The site on this riboflavin kinase mixes several kinds of chemistry. A helix presents charged side chains of both signs beside hydrophobic ones, and a neighboring strand offers backbone for hydrogen bonding. A binder, here a nanobody, has to accommodate all of these at once.

Target: MILEGVVVSGLGRGGHFLSIPHYRRLLSEITGFEPYPGTLNVLVGRDRALSAVLRGLRIPEAVVDGRTYGGAWLAPVEIVGNPEIPAWAILPDRSAHPDQLEIISDRNLRRALGLRDGDRILLRVKSI

Starting nanobody: QVQLQESGGGLVQAGSSLRLACAATGSIYPINSMGWYRQAPGKQRGMVAIIRYGGITKYADSVKGRFTISRDNAKNTVYLQMNSLKPEDTATYYCHALQYVVIGRTIIVGDYWGQGTQVTVSS

Computed backbone of the complex, before any changes:
Amino acid sequence: MILEGVVVSGLGRGGHFLSIPHYRRLLSEITGFEPYPGTLNVLVGRDRALSAVLRGLRIPEAVVDGRTYGGAWLAPVEIVGNPEIPAWAILPDRSAHPDQLEIISDRNLRRALGLRDGDRILLRVKSI
Amino acid sequence: QVQLQESGGGLVQAGSSLRLACAATGSIYPINSMGWYRQAPGKQRGMVAIIRYGGITKYADSVKGRFTISRDNAKNTVYLQMNSLKPEDTATYYCHALQYVVIGRTIIVGDYWGQGTQVTVSS
């Protein structure tokens, strides 16, 4: 499954999930890399976002340090043209933007790929 | 629920060695990773060493070459061999275990901590 998306601003909200030690440890185990504490947000549309991750893995909601965090869907993706860069797509249950995927990697993807808001990106959704 | 029991801490002089052990009980599933974190007064808890079920290890830069992590998967026990101890290694050392299993497409997660064992290294 190939997704075309548009890079959008994550105005201070990207990476908050990844700053929580519980989720960093879990995601590090699942993905096999240490996540960079920020996301690349990619507008793909709600139906495509859901279709991309429904064949992936489910992280259920959890209580961490007395706070309840919603769950998420996640799937491995390949950045078309840059298959060596590890990446996973995340769709949080309580996303303010359910038409967007949050892309995580071991590095800052905007910087590594020279991406700006409005740029297009192609993602291949990988099988679990 | 998984319970972690640490042992092996103590007071030693600089240059000495200690071996920490942590046994995990109460699990019917493999434990994906086990490891050691430490916290000195006034500092945040930091990773010391992690070992995955398959044996892959990761170390903090400050302990590479001096500390060795190992595990016995049959006993669900992790060990930390600490050689060439320095005063800056003084901390409470916490055992950590991360367990997840995928049932269907759902990840069932356990993130467990021990109560900690004190390691004090005098000059």
């Amino acid at each position: 499954m190939i997704l075309e998306g548009v890079v959008v601003s994550g105005l201070g909200r990207g990476g908050h999930f990844l700053s929580i030690p519980h989720y960093r440890r879990l995601l590090s185990e699942i993905t096999g890399f240490e996540p960079y504490p920020g996301t690349l947000n990619v507008l793909v549309g709600r139906d495509r976002a859901l279709s991309a991750v429904l064949r992936g893995l489910r992280i259920p909601e959890a209580v961490v340090d007395g706070r309840t965090y919603g769950g998420a869907w996640l799937a491995p993706v390949e950045i078309v043209g840059n298959p060596e860069i590890p990446a996973w797509a995340i769709l949080p249950d309580r996303s303010a933007h359910p038409d967007q995927l949050e892309i995580i990697s071991d590095r800052n993807l905007r910087r590594a790929l020279g991406l700006r808001d409005g740029d297009r990106i192609l993602l291949r959704v990988k099988s679990i | 629920q998984v319970q972690l029991q640490e042992s092996g801490g103590g007071l030693v002089q600089a240059g000495s060695s200690l071996r920490l052990a942590c046994a995990a009980t109460g699990s019917i599933y493999p434990i994906n990773s086990m490891g050691w974190y430490r916290q000195a007064p006034g500092k945040q808890r930091g990773m010391v060493a992690i070992i995955r079920y398959g044996g892959i290890t990761k170390y903090a830069d400050s302990v590479k070459g001096r500390f060795t992590i190992s595990r016995d998967n049959a006993k669900n026990t992790v060990y930390l061999q600490m050689n060439s101890l320095k005063p800056e290694d003084t901390a409470t050392y916490y055992c950590h275990a991360l367990q997840y299993v995928v049932i269907g497409r759902t990840i069932i997660v356990g993130d467990y901590w021990g109560q900690g064992t004190q390691v004090t290294v005098s000059s």

Numbering is sequential along each chain, with no antibody scheme applied. All structures and effects on binding come from a prediction model's assessment of the interface, and none is measured.

At the start, the binder's CDR1 and CDR2 meet the target's S28, E29 and E34. CDR3 covers the target helix from H22 to I30 and pairs with the strand at R58. Each candidate is made from, and compared with, the working design, meaning the best so far.

## Candidate 1: N32S

N32S in CDR1 is predicted to diminish binding sharply. The asparagine only grazes the target's E29, yet with serine the model cannot place the binder confidently. So faint a contact does not explain the loss, and N32 may instead support the loop's shape.

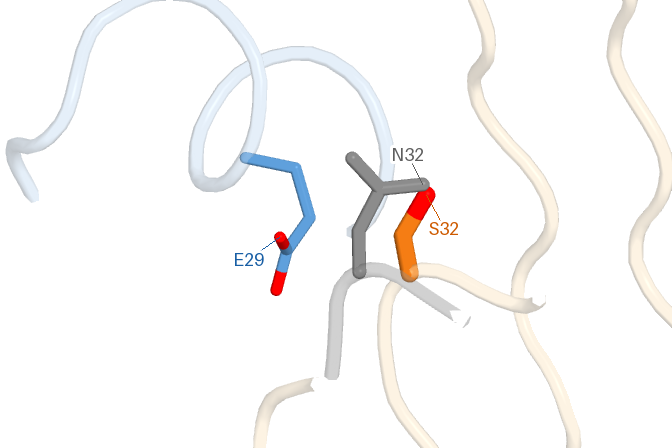
N32S beside target E29, with the old side chain gray, the new one orange and target residues blue. Only one of the repeated predictions is pictured each time, with dashes for its possible hydrogen bonds; the text counts only contacts that most of the models share.

## Candidate 2: Y29G

Y29G, in CDR1, is predicted to be beneficial and enters the working design. Neither residue has a steady target contact, but the binder's N32 now packs against target E29. Glycine's flexibility may let the loop settle closer.

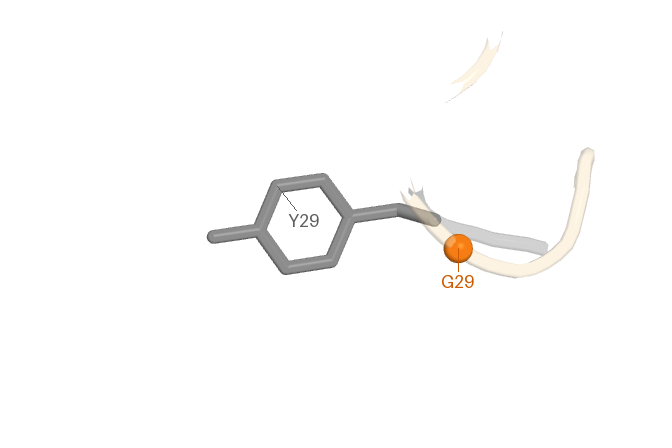
Y29G, with the old binder laid onto the new pose and no target residue near enough to draw.

## Candidate 3: V102I

In CDR3, V102I is predicted to be neutral, so valine stays. Both side chains rest on the target's L57. The binder's V109 gains contact with target H22 while its N32 loses target E29, with no evident net benefit.

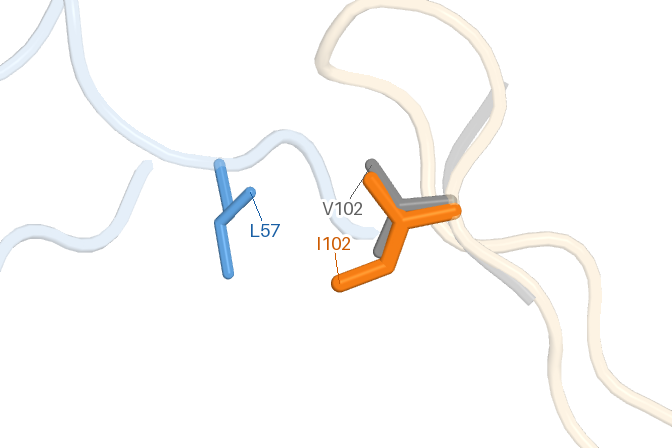
V102I beside target L57.

## Candidate 4: V109A

The CDR3 mutation V109A is predicted to boost binding and is carried forward. Alanine still packs on the target's L26, and the binder's R105 gains a hydrogen bond to the backbone of target G56. A smaller side chain may let CDR3 seat more comfortably.

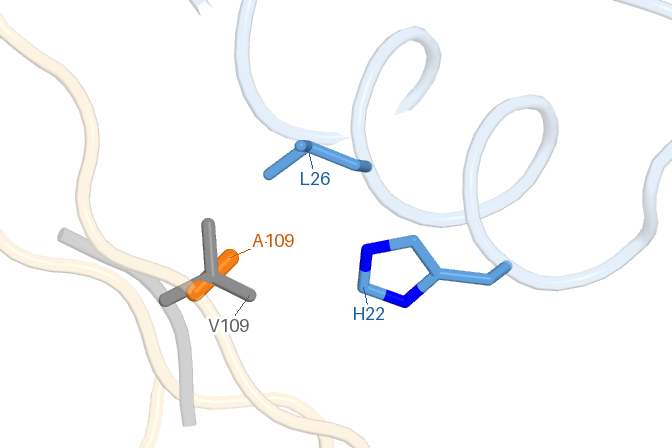
V109A with target H22 and L26.

## Candidate 5: R52T

With R52T in CDR2, the candidate scores far below the working design. Arginine forms a salt bridge with target E29, hydrogen bonds to the side chain and backbone of S28, and packs against E29 and G32. Threonine gives no reliable pose, plausibly because it lacks the reach and charge for this network.

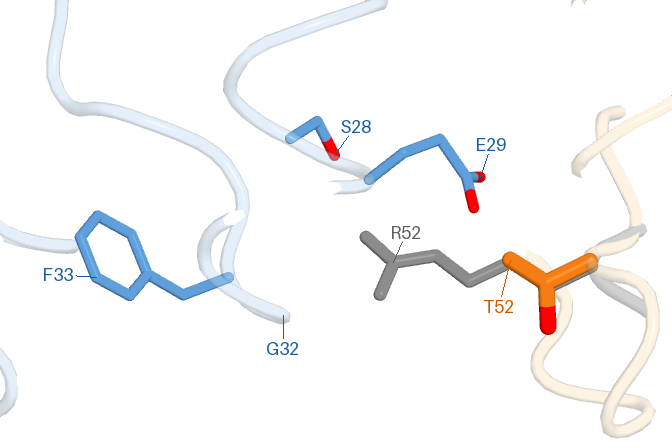
R52T laid onto the earlier pose, with target S28, E29, G32 and F33.

## Candidate 6: Y100S and I107L

Together, Y100S and I107L in CDR3 are predicted to be strongly deleterious. Y100 covers the target's L26, E29 and I30, while I107 lies against L26, I30, L57 and R58. No confident complex emerges. Both mutations alter the cover over the hydrophobic patch, so neither can be singled out.

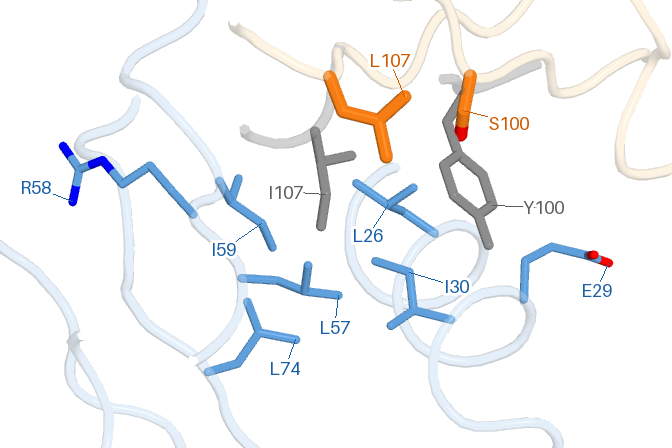
Y100S and I107L laid onto the earlier pose, with target L26, E29, I30, L57 and R58.

## Candidate 7: I107M

On its own, I107M is predicted to diminish binding greatly. Isoleucine packs between the target's helix and strand while its backbone hydrogen bonds with target R58. Methionine is also hydrophobic, but leaves the pose uncertain. The spot seems to care about shape, and a branched side chain may also favor strand pairing.

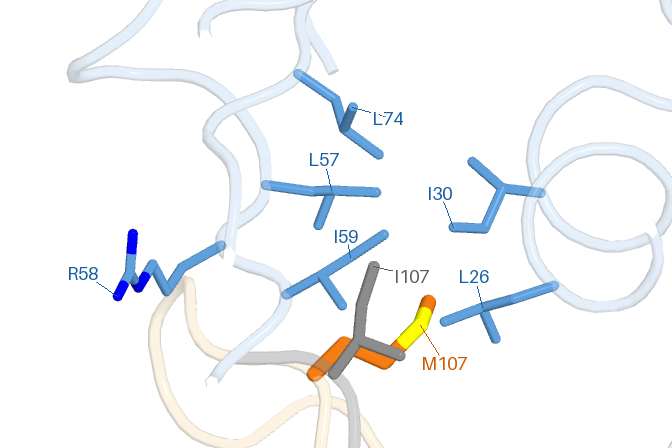
I107M among target L26, I30, L57, R58, I59 and L74.

## Candidate 8: S33G and I107M

Pairing S33G in CDR1 with I107M scores far below the working design. Glycine cannot make the serine's side-chain hydrogen bond to target E29, and the model finds no dependable pose. Since I107M does that alone, all we learn about S33G is that it offers no rescue.

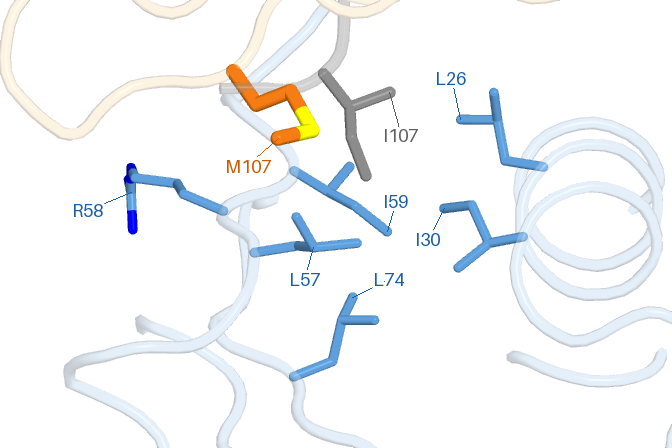
I107M in the double mutant, with target L26, I30, L57 and R58.

## Candidate 9: K58H

K58H in CDR2 is predicted to be deleterious. The binder's lysine forms a salt bridge with target E34, whereas histidine holds no steady contact. Shorter and mostly uncharged, it probably cannot engage that glutamate.

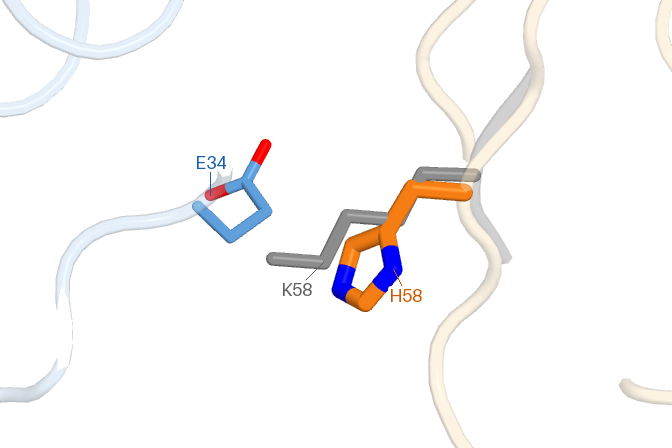
K58H near target E34.

## Candidate 10: D111R

A large drop in binding is predicted for D111R in CDR3. Aspartate packs on and hydrogen bonds to target H22, and forms a salt bridge with R25. Arginine still touches H22, bonding to its backbone, but the bridge is gone. A bulky positive group near the target's R25 is the likely problem, and a new bond from binder R52 to the backbone of target G32 does not compensate.

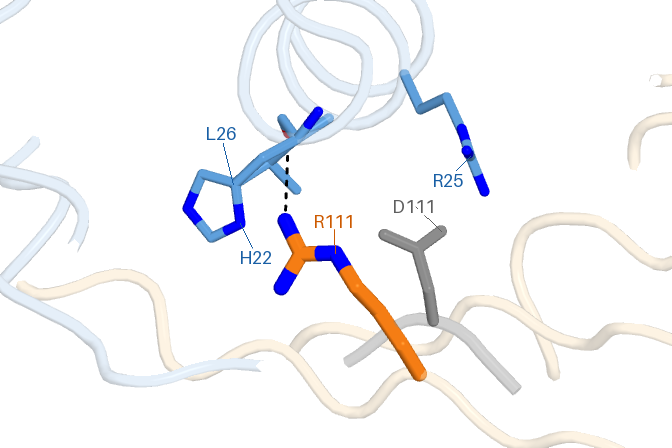
D111R with target H22, R25 and L26.

## Candidate 11: L98A

Trimming CDR3 with L98A is predicted to be highly deleterious. Leucine lies against the target's R25 and E29, whose carbon stems offer nonpolar surface despite their charged tips. With alanine the binder has no convincing placement, which suggests that this space needs filling.

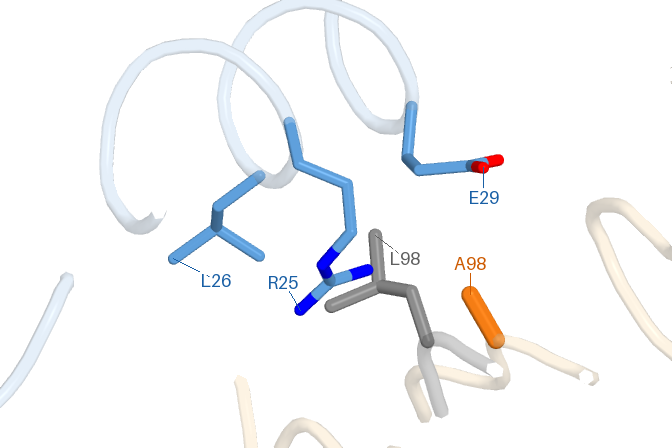
L98A with target R25, L26 and E29.

## Candidate 12: R52K and I107L

The double mutant R52K and I107L scores well below the working design, by a large margin. Lysine still packs on target E29 but loses the salt bridge and both hydrogen bonds to S28. Leucine keeps the backbone pairing with target R58 and touches I30, L57 and I59, but no longer L26. Either conservative swap could be responsible.

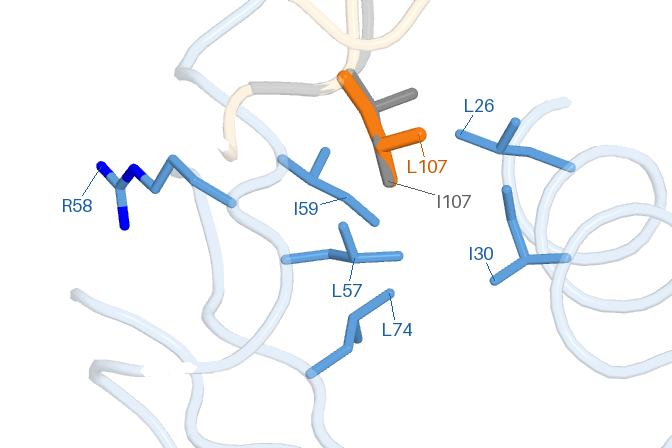
I107L with target L26, I30, L57, R58 and I59.

## Candidate 13: I107H

I107H is predicted to diminish binding. Histidine leaves the target's L26 and I30, packs on L57 and I128, and pairs through its backbone with G56 and R58. The pose shifts: binder Y37 and I50 gain contacts on the helix, while N32 and S33 lose target E29 and R52 loses the backbone of target S28. A polar ring apparently fits poorly where isoleucine sat.

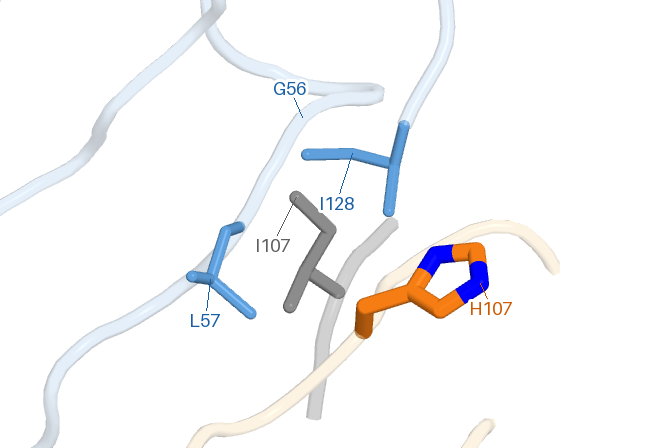
I107H, with the old binder laid onto the new pose, near target G56, L57 and I128.

## Candidate 14: H96R and I107V

Combining H96R and I107V in CDR3 is predicted to be severely deleterious. Histidine's hydrogen bond to target R25 gives way to two positive charges side by side. Valine keeps isoleucine's contacts and adds target I59, while binder Y100 and V102 also gain contacts. Repulsion is the more obvious suspect, but neither mutation is isolated.

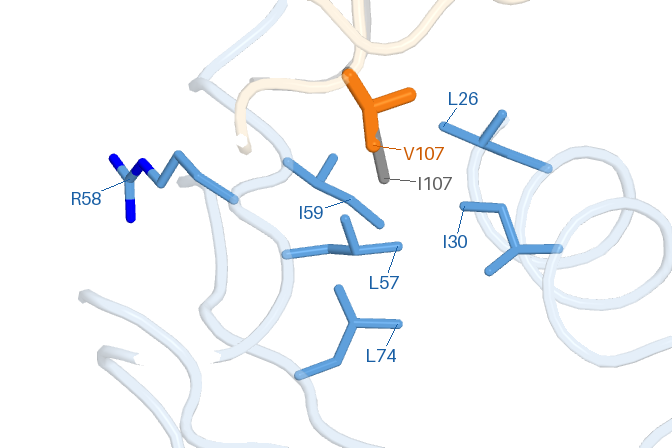
I107V with target L26, I30, L57, R58 and I59.

## Candidate 15: T106Q

For T106Q in CDR3, the prediction is greatly diminished binding. Threonine packs on the target's R58 and P60, while glutamine finds no lasting partner. The pose moves, and binder R105 loses its hydrogen bond to the backbone of target R55. A compact, branched residue may help hold this stretch against the strand.

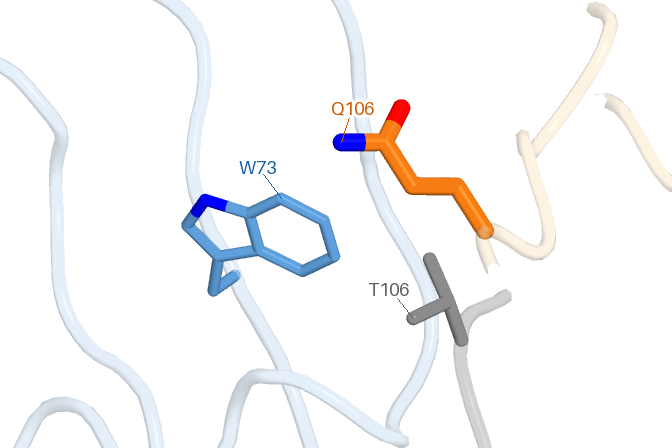
T106Q, with the old binder laid onto the new pose, near target W73.

## Candidate 16: D111T

D111T scores above the working design and is kept. Threonine retains the packing and hydrogen bond with target H22, without the salt bridge to R25. Binder Y37 and I50 gain packing on target P21 and R25, respectively. Binder S33 loses its bond to target E29, and binder K58 trades its salt bridge with E34 for packing. Set against D111R, this suggests that a small polar residue suffices, with no need for negative charge.

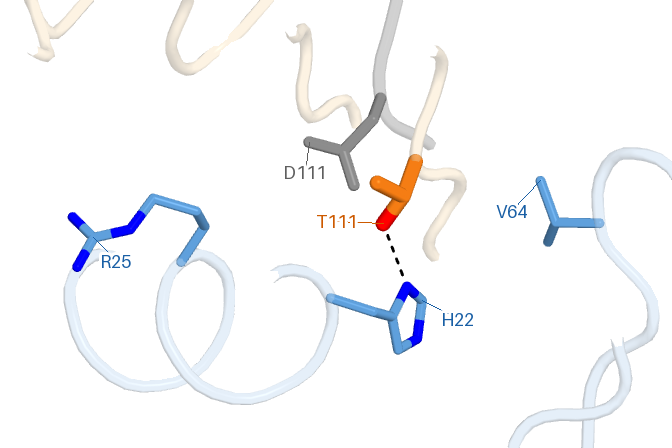
D111T with target H22, R25 and V64.

## Candidate 17: G54N and V102I

G54N in CDR2 plus V102I is predicted to boost binding, and both join the working design. Binder position 54 has no steady target contact before or after. V102 has by now lost its hold on target L57, and the larger isoleucine restores it. That could explain the gain, but V102I was predicted to be neutral in an earlier background, so credit stays with the pair.

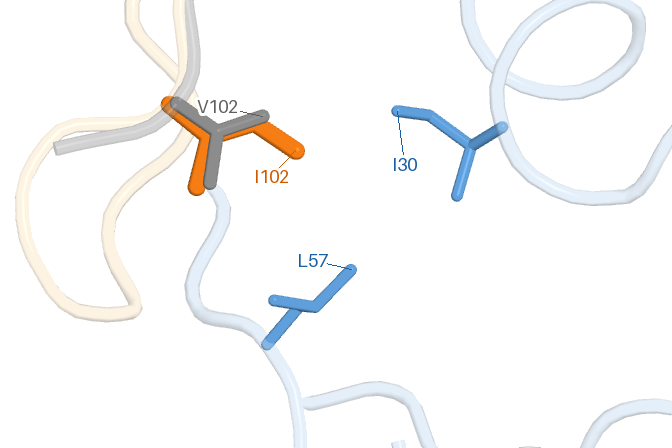
V102I with target I30 and L57.

## Candidate 18: R105T

R105T in CDR3 is predicted to diminish binding steeply. Arginine packs on the target's R55 and L57, hydrogen bonds to the backbone of R55, and pairs through its own backbone with R58. Threonine yields no trustworthy pose, perhaps because it is too short to supply those side-chain contacts.

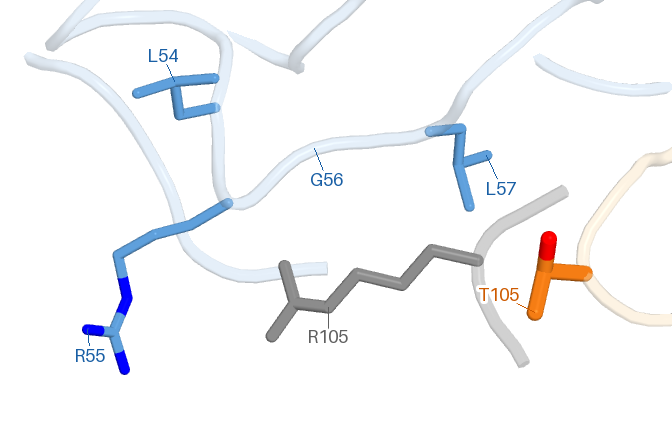
R105T laid onto the earlier pose, with target L54, R55, G56 and L57.

## What the target wants

The best design is candidate 17, carrying Y29G, G54N, V102I, V109A and D111T. It scores far above the start, with a confidently predicted interface.

Final nanobody: QVQLQESGGGLVQAGSSLRLACAATGSIGPINSMGWYRQAPGKQRGMVAIIRYNGITKYADSVKGRFTISRDNAKNTVYLQMNSLKPEDTATYYCHALQYVIIGRTIIAGTYWGQGTQVTVSS

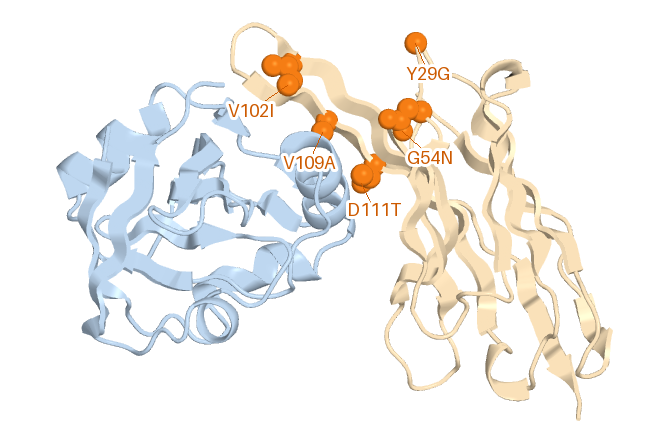
The final complex, target pale blue and binder pale orange, with side chains that differ from the start as orange spheres.

The predictions favor close hydrophobic cover over the target's L26, I30 and L57, supplied by binder L98, Y100, I102 and I107, with a small alanine at 109. Isoleucine leads everything else tried at 107. Binder R105 and I107 pair with the backbone of target R58, and between them a compact threonine rests on target P60.

Around that patch, the model prefers arginine at binder position 52 for target S28 and E29, lysine at 58 for target E34, and a small polar residue at 111 for target H22. Binder Y37, I50, H96 and W113 complete the cover over target P21 and R25. In CDR1, glycine at 29 and asparagine at 32 are favored despite little direct contact.

The predictions argue against adding positive charge near the target's R25, shortening binder R52, L98 or R105, and disturbing the fit of T106 and I107 along the strand.